# Editing a minibinder against Bombyx phospholipase A2

The target is phospholipase A2 from Bombyx.

Target sequence: MFRHLFCLIVLIAVQTNKAAEIRIDPDIFGFQSAIYETNFVFPGTMWCGAGHVAESYEDLGSEWETDMCCREHDHCTDLIPAGETKHGLTNDCFYARLSCECDEKFRLCLKNANTDISHTVGMTYFDTIGTKCYRKDYPVVGCQMYGGMFMPICLEYEFDKKSKQIYQWFDVKGYSE

Starting binder sequence: ELLDDTLTPEDFELFLAFFSVFYKLATGGDEESRKLFEASKPLYNPFRERFQRFIEENGIRLF

The two are predicted to dock like this:
Amino acid sequence: MFRHLFCLIVLIAVQTNKAAEIRIDPDIFGFQSAIYETNFVFPGTMWCGAGHVAESYEDLGSEWETDMCCREHDHCTDLIPAGETKHGLTNDCFYARLSCECDEKFRLCLKNANTDISHTVGMTYFDTIGTKCYRKDYPVVGCQMYGGMFMPICLEYEFDKKSKQIYQWFDVKGYSE
Amino acid sequence: ELLDDTLTPEDFELFLAFFSVFYKLATGGDEESRKLFEASKPLYNPFRERFQRFIEENGIRLF
């Protein structure tokens, strides 16, 4: 079932003559063994993944525009590691969750880099994983407007502005928002 | 019908290519791109759920 769904989506893109306009970076197709045997980083990067493979801060892969965005994101110090509690918030995911400021900077950085790899990284992080970010704000009491490219996310929160601000979880924006 | 839900490394590569294509369709601005994007959206959630399970089952940490 899963491979048939993939094939249909690829065939849709090919059947539209969009394939010539929608170029796929060939580096995407060459890293499958790295997935199983080492810490994963996206093709052509040293910083885009769990940890990094860079030997120094100045090391960048061939996809340097995207890699700079991931390097900055990896240096966010405002985070809650997997399974930990900070600010009264428990991160029950298997990966770290960051402040909303760090994630929004990352999203915009990837959009400005504007490469096939930067968009693949962005879609994976913001739309596929569906992570949350945290910030201090008025307590959320609802959502006035939903959006999201693939699944519902809150675009406009309703706040109790009569209460003190608290740390809480928020949906990250979809990558293309 | 095929009942094989197993993902391979090749399936993961297709997944990444898919998101590059999907982003370009979503932001293309023309009617054909929009129609293809809307037709493809119902396939996304089953695929996303399977991908999340694949990365967890194989200990793949993307970030």
């Amino acid at each position: 079932m899963f491979r048939h769904l993939f094939c249909l989506i690829v065939l849709i893109a090919v059947q539209t003559n969009k394939a010539a306009e929608i170029r796929i970076d060939p580096d995407i197709f060459g890293f499958q063994s790295a997935i199983y045997e080492t810490n994963f980083v996206f093709p052509g990067t040293m910083w885009c993944g769990a940890g990094h493979v860079a030997e120094s801060y100045e090391d960048l892969g061939s996809e340097w525009e995207t890699d700079m965005c991931c390097r900055e994101h990896d240096h966010c110090t405002d985070l809650i590691p997997a399974g930990e509690t900070k600010h009264g918030l428990t991160n029950d995911c298997f990966y770290a969750r960051l402040s909303c400021e760090c994630d929004e900077k990352f999203r915009l950085c990837l959009k400005n880099a504007n490469t096939d790899i930067s968009h693949t990284v962005g879609m994976t992080y913001f739309d596929t994983i569906g992570t949350k970010c945290y910030r201090k704000d008025y307590p959320v009491v609802g959502c006035q407007m939903y959006g999201g490219m693939f699944m519902p996310i809150c675009l406009e929160y309703e706040f109790d502005k009569k209460s003190k601000q608290i740390y809480q979880w928020f949906d990250v924006k979809g990558y293309s928002e | 019908e095929l009942l094989d839900d197993t993902l391979t490394p090749e399936d993961f590569e297709l997944f990444l290519a898919f998101f590059s294509v999907f982003y370009k369709l979503a932001t293309g601005g023309d009617e054909e791109s929009r129609k293809l994007f809307e037709a493809s959206k119902p396939l996304y959630n089953p695929f996303r759920e399977r991908f999340q399970r694949f990365i967890e089952e194989n200990g793949i940490r993307l970030f």

All structures and binding effects described here are computed predictions, with no experimental measurements behind them.

Variant 1. What do E13->Y in the binder's first helix and R61->E in its C-terminal tail do? The starting binder has no reliable placement, so neither old residue has a known partner. Result: Predicted affinity rises, and this variant becomes the parent sequence. Y13 rests against target I28, while E61 only grazes target G49, A50 and F94. An aromatic ring probably suits isoleucine better than a carboxylate does, though either edit could be responsible.

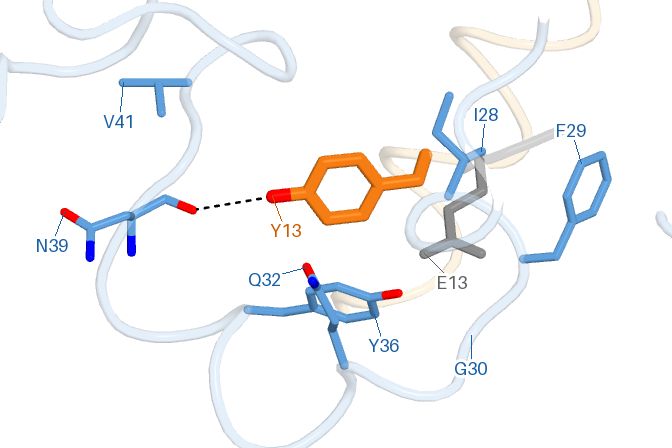
E13->Y near target I28, F29 and Q32, with the old side chain gray, the new one orange and target residues blue. The close-ups each come from a single predicted structure, whose polar contacts are dashed; the text goes by what most predictions agree on, which may be fewer bonds.

Variant 2. D30, between the helices, forms a salt bridge with target K18, and Q52, in the second helix, hydrogen-bonds to the backbone of target T128 and I129. How do D30->E and Q52->L fare? Result: The pair comes out behind in the prediction and is dropped. L52 touches target I129, but the hydrogen bonds disappear and E30 finds no lasting partner. Losing the salt bridge may be the cost: keeping a charge need not preserve its geometry.

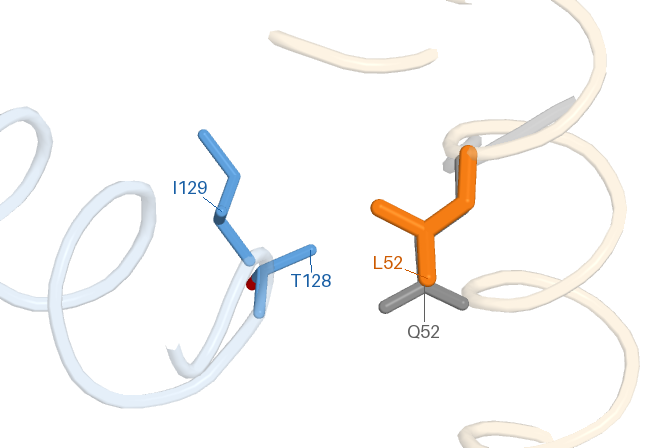
Q52->L beside target T128 and I129.

Variant 3. What follows from E56->D, where the second helix meets target F94, together with E61->K, which lightly touches target G49, A50 and F94? Result: The predicted effect is strongly negative, and the binder can no longer be placed reliably. Aspartate is shorter and a poorer helix former. Position 61 also regains the positive charge it had at the start, which may be unfavorable.

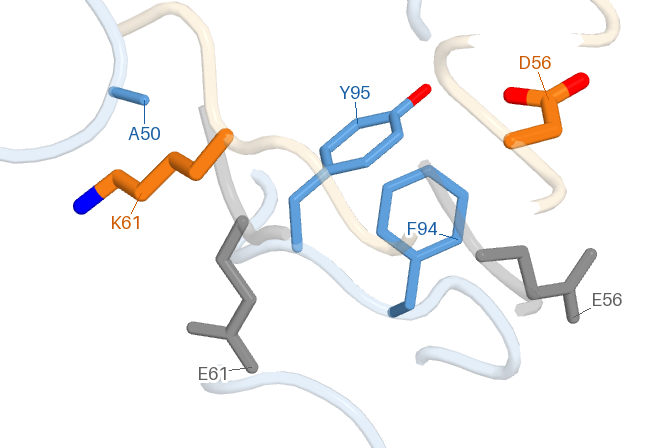
E61->K and E56->D with target A50, F94 and Y95.

Variant 4. E1, at the binder's N-terminus, has no stable partner, while Y23 in the first helix lies against target H119, M123 and Y175. What about E1->Q with Y23->F? Result: Predicted affinity falls, and the binding position becomes uncertain. The tyrosine hydroxyl may suit this partly polar patch, but the contacts do not establish a cause.

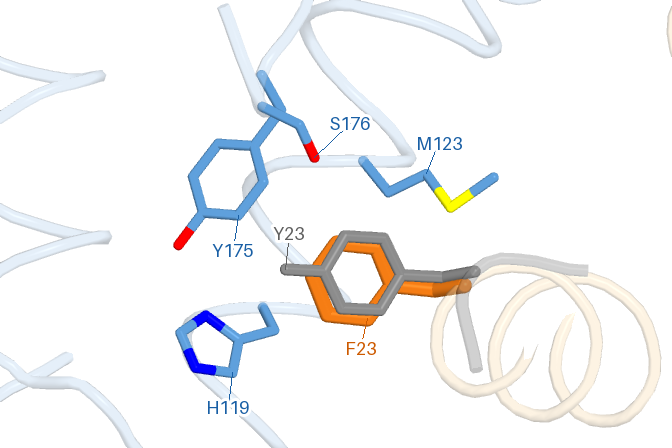
Y23->F among target H119, M123, Y175 and S176.

Variant 5. In the first helix, F19 contacts target T128 and A26 contacts target M149. How does the complex respond to F19->L and A26->K? Result: These edits are predicted to stabilize it, and both enter the parent sequence. L19 settles against target T120 and M123, while K26 keeps target M149 and reaches S176. Binder F12 and Y13 also pick up target F31. Leucine may fit the target helix better, and lysine offers more reach.

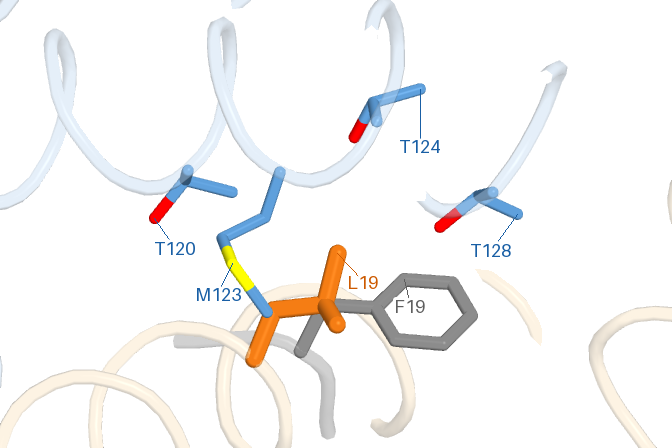
F19->L with target T120, M123, T124 and T128.

Variant 6. What happens with D11->S and E56->V, given that first-helix D11 forms a salt bridge with target R3 and E56 leans on target F94? Result: The variant comes out behind in the prediction. V56 retains its partner, but S11 merely brushes target F2 and L5. The binder shifts, and its Y13 loses backbone hydrogen bonds to target F31 and Q32. The missing charge pair may have helped hold it in register.

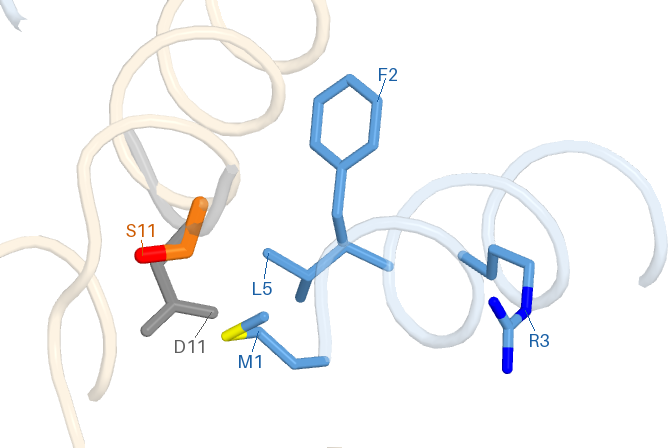
D11->S near target M1, F2, R3 and L5.

Variant 7. F18 in the first helix sits against target F6 and I9, and I55 in the second against target F94 and I129. What is the effect of F18->Y and I55->Y? Result: Predicted affinity falls sharply, leaving no dependable binding mode. Both edits bring hydroxyls to greasy surfaces, and Y55 adds bulk, so poorly satisfied polar groups or crowding could be to blame.

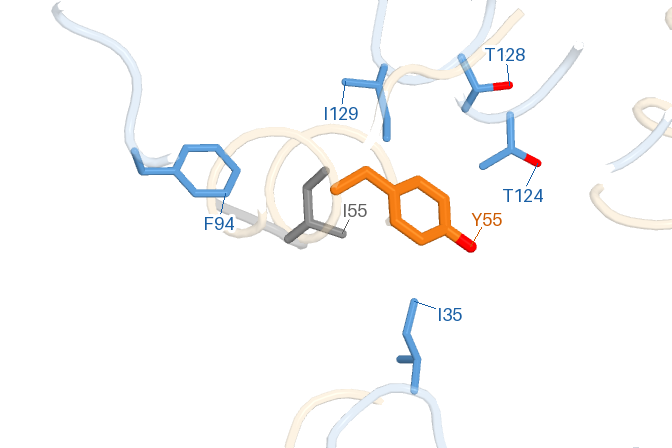
I55->Y overlaid on the parent's pose, with target I35, F94, T128 and I129.

Variant 8. Along the second helix, R50 touches target F2 and N58 makes no persistent contact. Where do R50->Y and N58->A lead? Result: The predicted effect is negative. Y50 does not hold on to the target, A58 only skims target Y36, and binder F51 and I55 lose target I35 and I129, respectively. A rigid ring may be unable to follow arginine's flexible path.

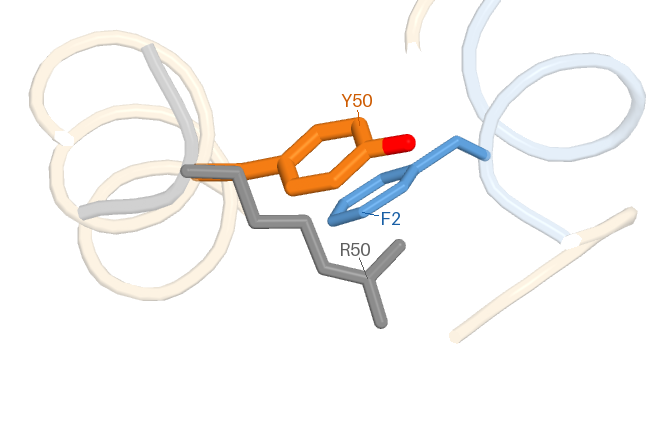
R50->Y near target F2.

Variant 9. How do L7->M, F22->L, Y44->M and E56->A perform together? L7, ahead of the first helix, grazes target Y36, and F22, within it, contacts target M123, M149 and F150. In the second helix, Y44 hydrogen-bonds to target D127 and T128 and touches F150, while E56 meets target F94. Result: The set is predicted to destabilize the complex. M7 reaches target F2 and A56 keeps F94, but L22 and M44 retain only target F150. Lost aromatic surface and hydrogen bonds probably outweigh the gains.

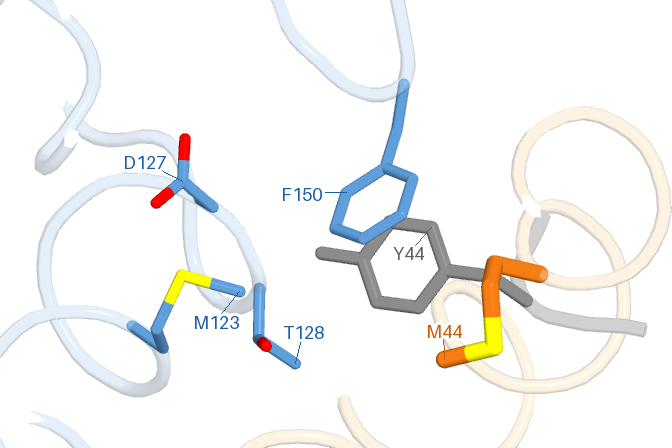
Y44->M with target M123, D127, T128 and F150.

Variant 10. F54 in the second helix lies on target I35 and Y36, and tail residue L62 on target I35, F40 and G49. What comes of F54->Y with L62->Q? Result: This variant comes out far behind in the prediction, with no trustworthy placement. Both edits add polarity at largely hydrophobic contacts, where shedding water would likely be costly.

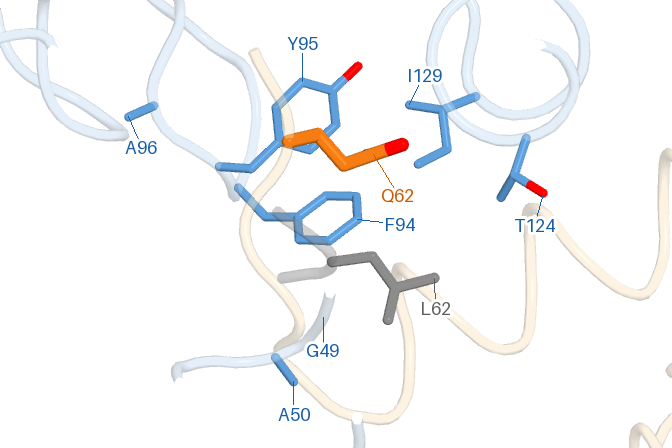
L62->Q overlaid on the parent's pose, with target G49, A50, F94 and I129.

Variant 11. What about E1->D, F12->V, L36->F and F63->E? E1 has no steady partner, first-helix F12 contacts target F31, I35 and F40, and second-helix L36 brushes target I12 and T16. Terminal F63 nestles among target F42, C48, F106, V121, Y125 and I129, with a backbone hydrogen bond to target G49. Result: Predicted affinity falls steeply, and the model cannot settle on a pose. A carboxylate in that hydrophobic pocket is a likely culprit, though shrinking F12 or either other edit could contribute.

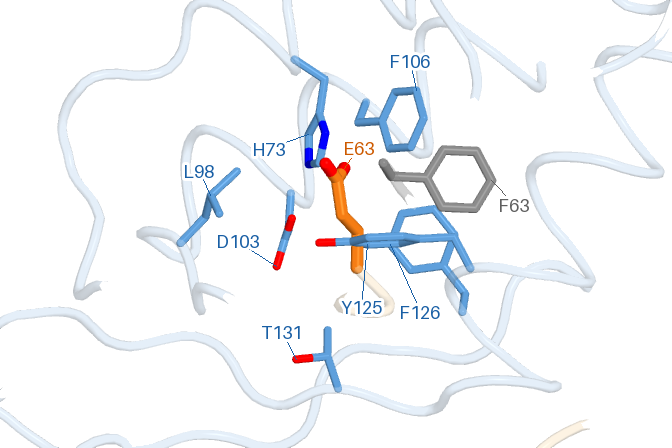
F63->E overlaid on the parent's pose, with target H73, F106, Y125 and F126.

Variant 12. In the first helix, F15 touches target T128, and Y23 touches target H119, M123, Y175 and S176. How do F15->L and Y23->W compare with the parent sequence? Result: They come out behind in the prediction. W23 keeps its neighbors and adds a hydrogen bond to target H119, but L15 loses contact, and binder Y44 loses its bond to the target T128 backbone. Position 15 may need an aromatic ring's reach.

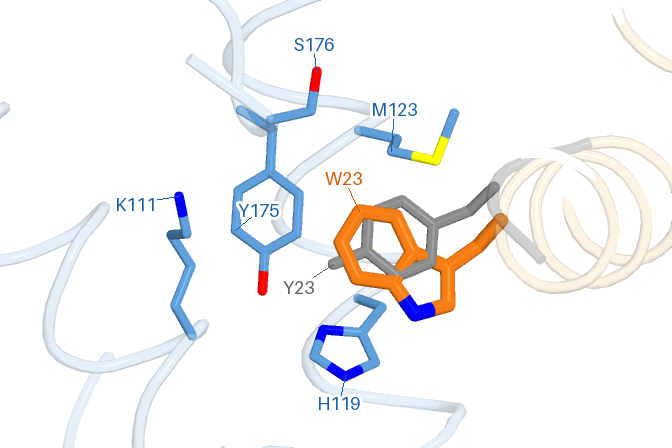
Y23->W with target H119, M123, Y175 and S176.

Variant 13. K26 contacts target M149 and S176, while Y44 hydrogen-bonds to target D127 and T128 and rests on F150. What do K26->Y and Y44->D bring? Result: They are predicted to destabilize the complex severely, and no clear binding mode remains. Aspartate removes the ring and could repel target D127, although the bulkier Y26 may share the blame.

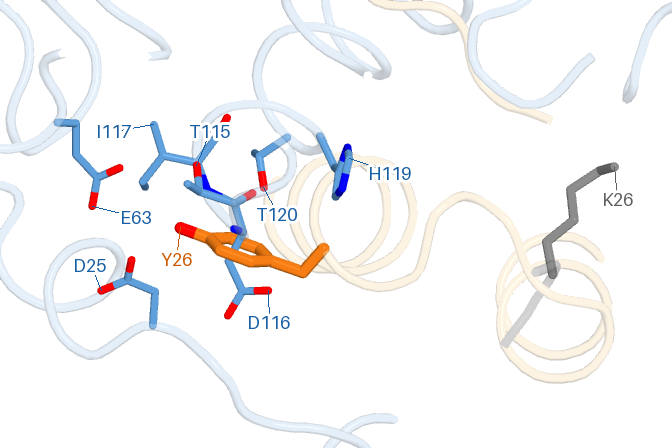
K26->Y overlaid on the parent's pose, with target D116, H119 and T120.

Variant 14. How does the binder respond to P9->E, F15->Y, S20->P and N45->K? In the first helix, P9 contacts target A34, F15 contacts target T128, and S20 skims target R23, I28, D116 and T120. Second-helix N45 touches target F150. Result: The predicted effect is positive, and all four edits join the parent sequence. Y15 contacts target F2 and T128, hydrogen-bonding to the latter. P20 meets target D116, K45 keeps F150, and E9 lightly touches target A34, I35 and Y36. A hydroxyl with a polar partner plausibly helps, but no edit is tested alone.

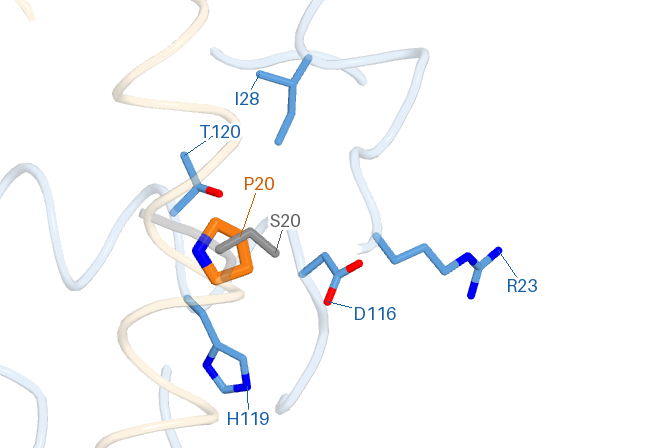
S20->P with target R23, I28, D116 and T120.

Variant 15. Neither E31 nor E49, both in the second helix, makes a lasting target contact. What happens with E31->P and E49->P? Result: Predicted affinity falls dramatically, and the binder has no reliable position. Proline lacks a backbone NH, so, particularly mid-helix at position 49, it may distort the scaffold that presents the contacting residues.

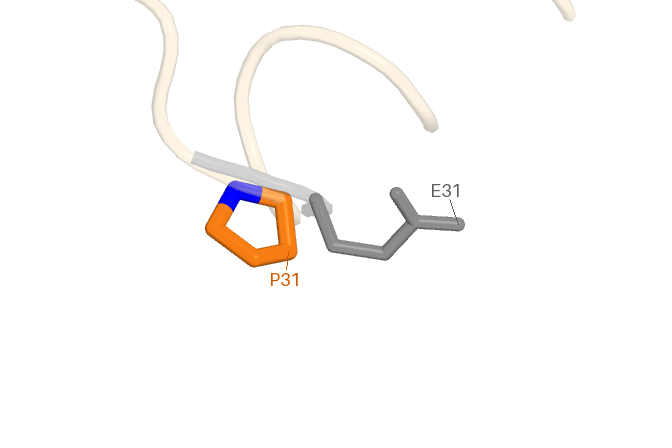
E31->P overlaid on the parent's pose, with no target residue near enough to draw.

Variant 16. In the second helix, K41 grazes target M149 and Q52 hydrogen-bonds to the target I129 backbone. What do K41->H and Q52->L produce? Result: The pair comes out ahead in the prediction and is carried forward. H41 hydrogen-bonds to the target M149 backbone and lies against M149 and F150, while L52 contacts target T128. Q52->L also appeared in variant 2, so histidine's combination of packing and hydrogen bonding is the likelier benefit, though the parent sequence differs.

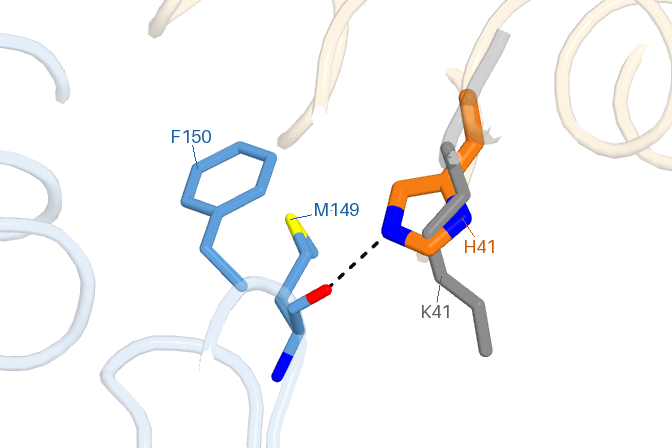
K41->H beside target M149 and F150.

Variant 17. Also in the second helix, R34 has no regular partner and F54 touches target I35. How do R34->Q and F54->Y turn out? Result: The predicted effect is negative. Neither new residue holds a target contact, suggesting that the hydroxyl suits target I35 poorly. A pose survives here, which tentatively points to L62->Q for the larger loss in variant 10.

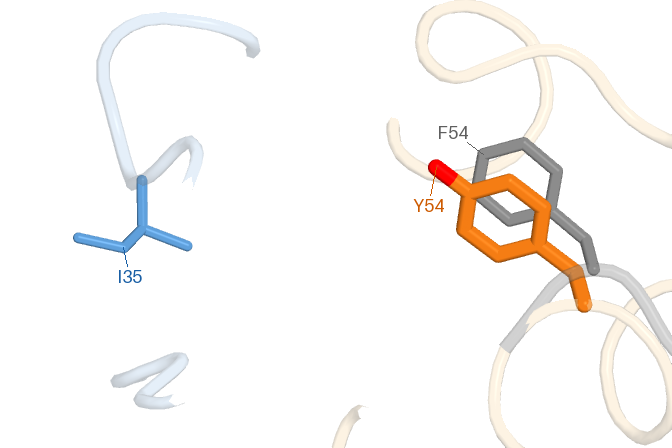
F54->Y near target I35.

The best design overall is variant 16, which comes out far ahead of the start in the prediction and has a confidently modelled interface.

Final binder sequence: ELLDDTLTEEDFYLYLAFLPVFYKLKTGGDEESRKLFEASHPLYKPFRERFLRFIEENGIELF

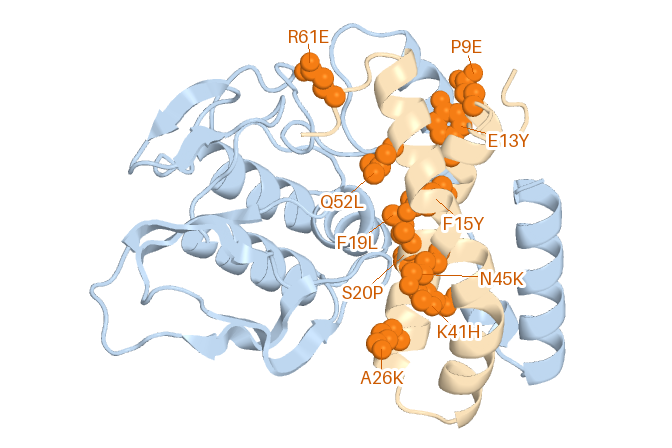
The final complex, with the target pale blue, the binder pale orange and side chains that differ from the start as orange spheres.

For this target, the predictions favor a broad hydrophobic face, though edits made in groups leave individual contributions uncertain. Binder F18 covers target F6, I9 and I22. Binder F12, Y13 and F54 gather around target I35, and L19 meets target M123, T124 and F150. In the tail, L62 contacts target F40 and I129, while F63 sits among target F42, V121 and Y125.

Rings with polar groups are favored where the target surface is mixed: binder Y15 at target T128, Y23 at target H119 and Y175, and H41 and Y44 around target F150. Binder E10, K24 and D30 supply complementary charges for target R3, D116 and K18, respectively.

The predictions argue against added polarity at binder positions 18, 54, 62 and 63, smaller side chains at 12, 15, 22 and 44, positive charge at 61, and prolines in the second helix.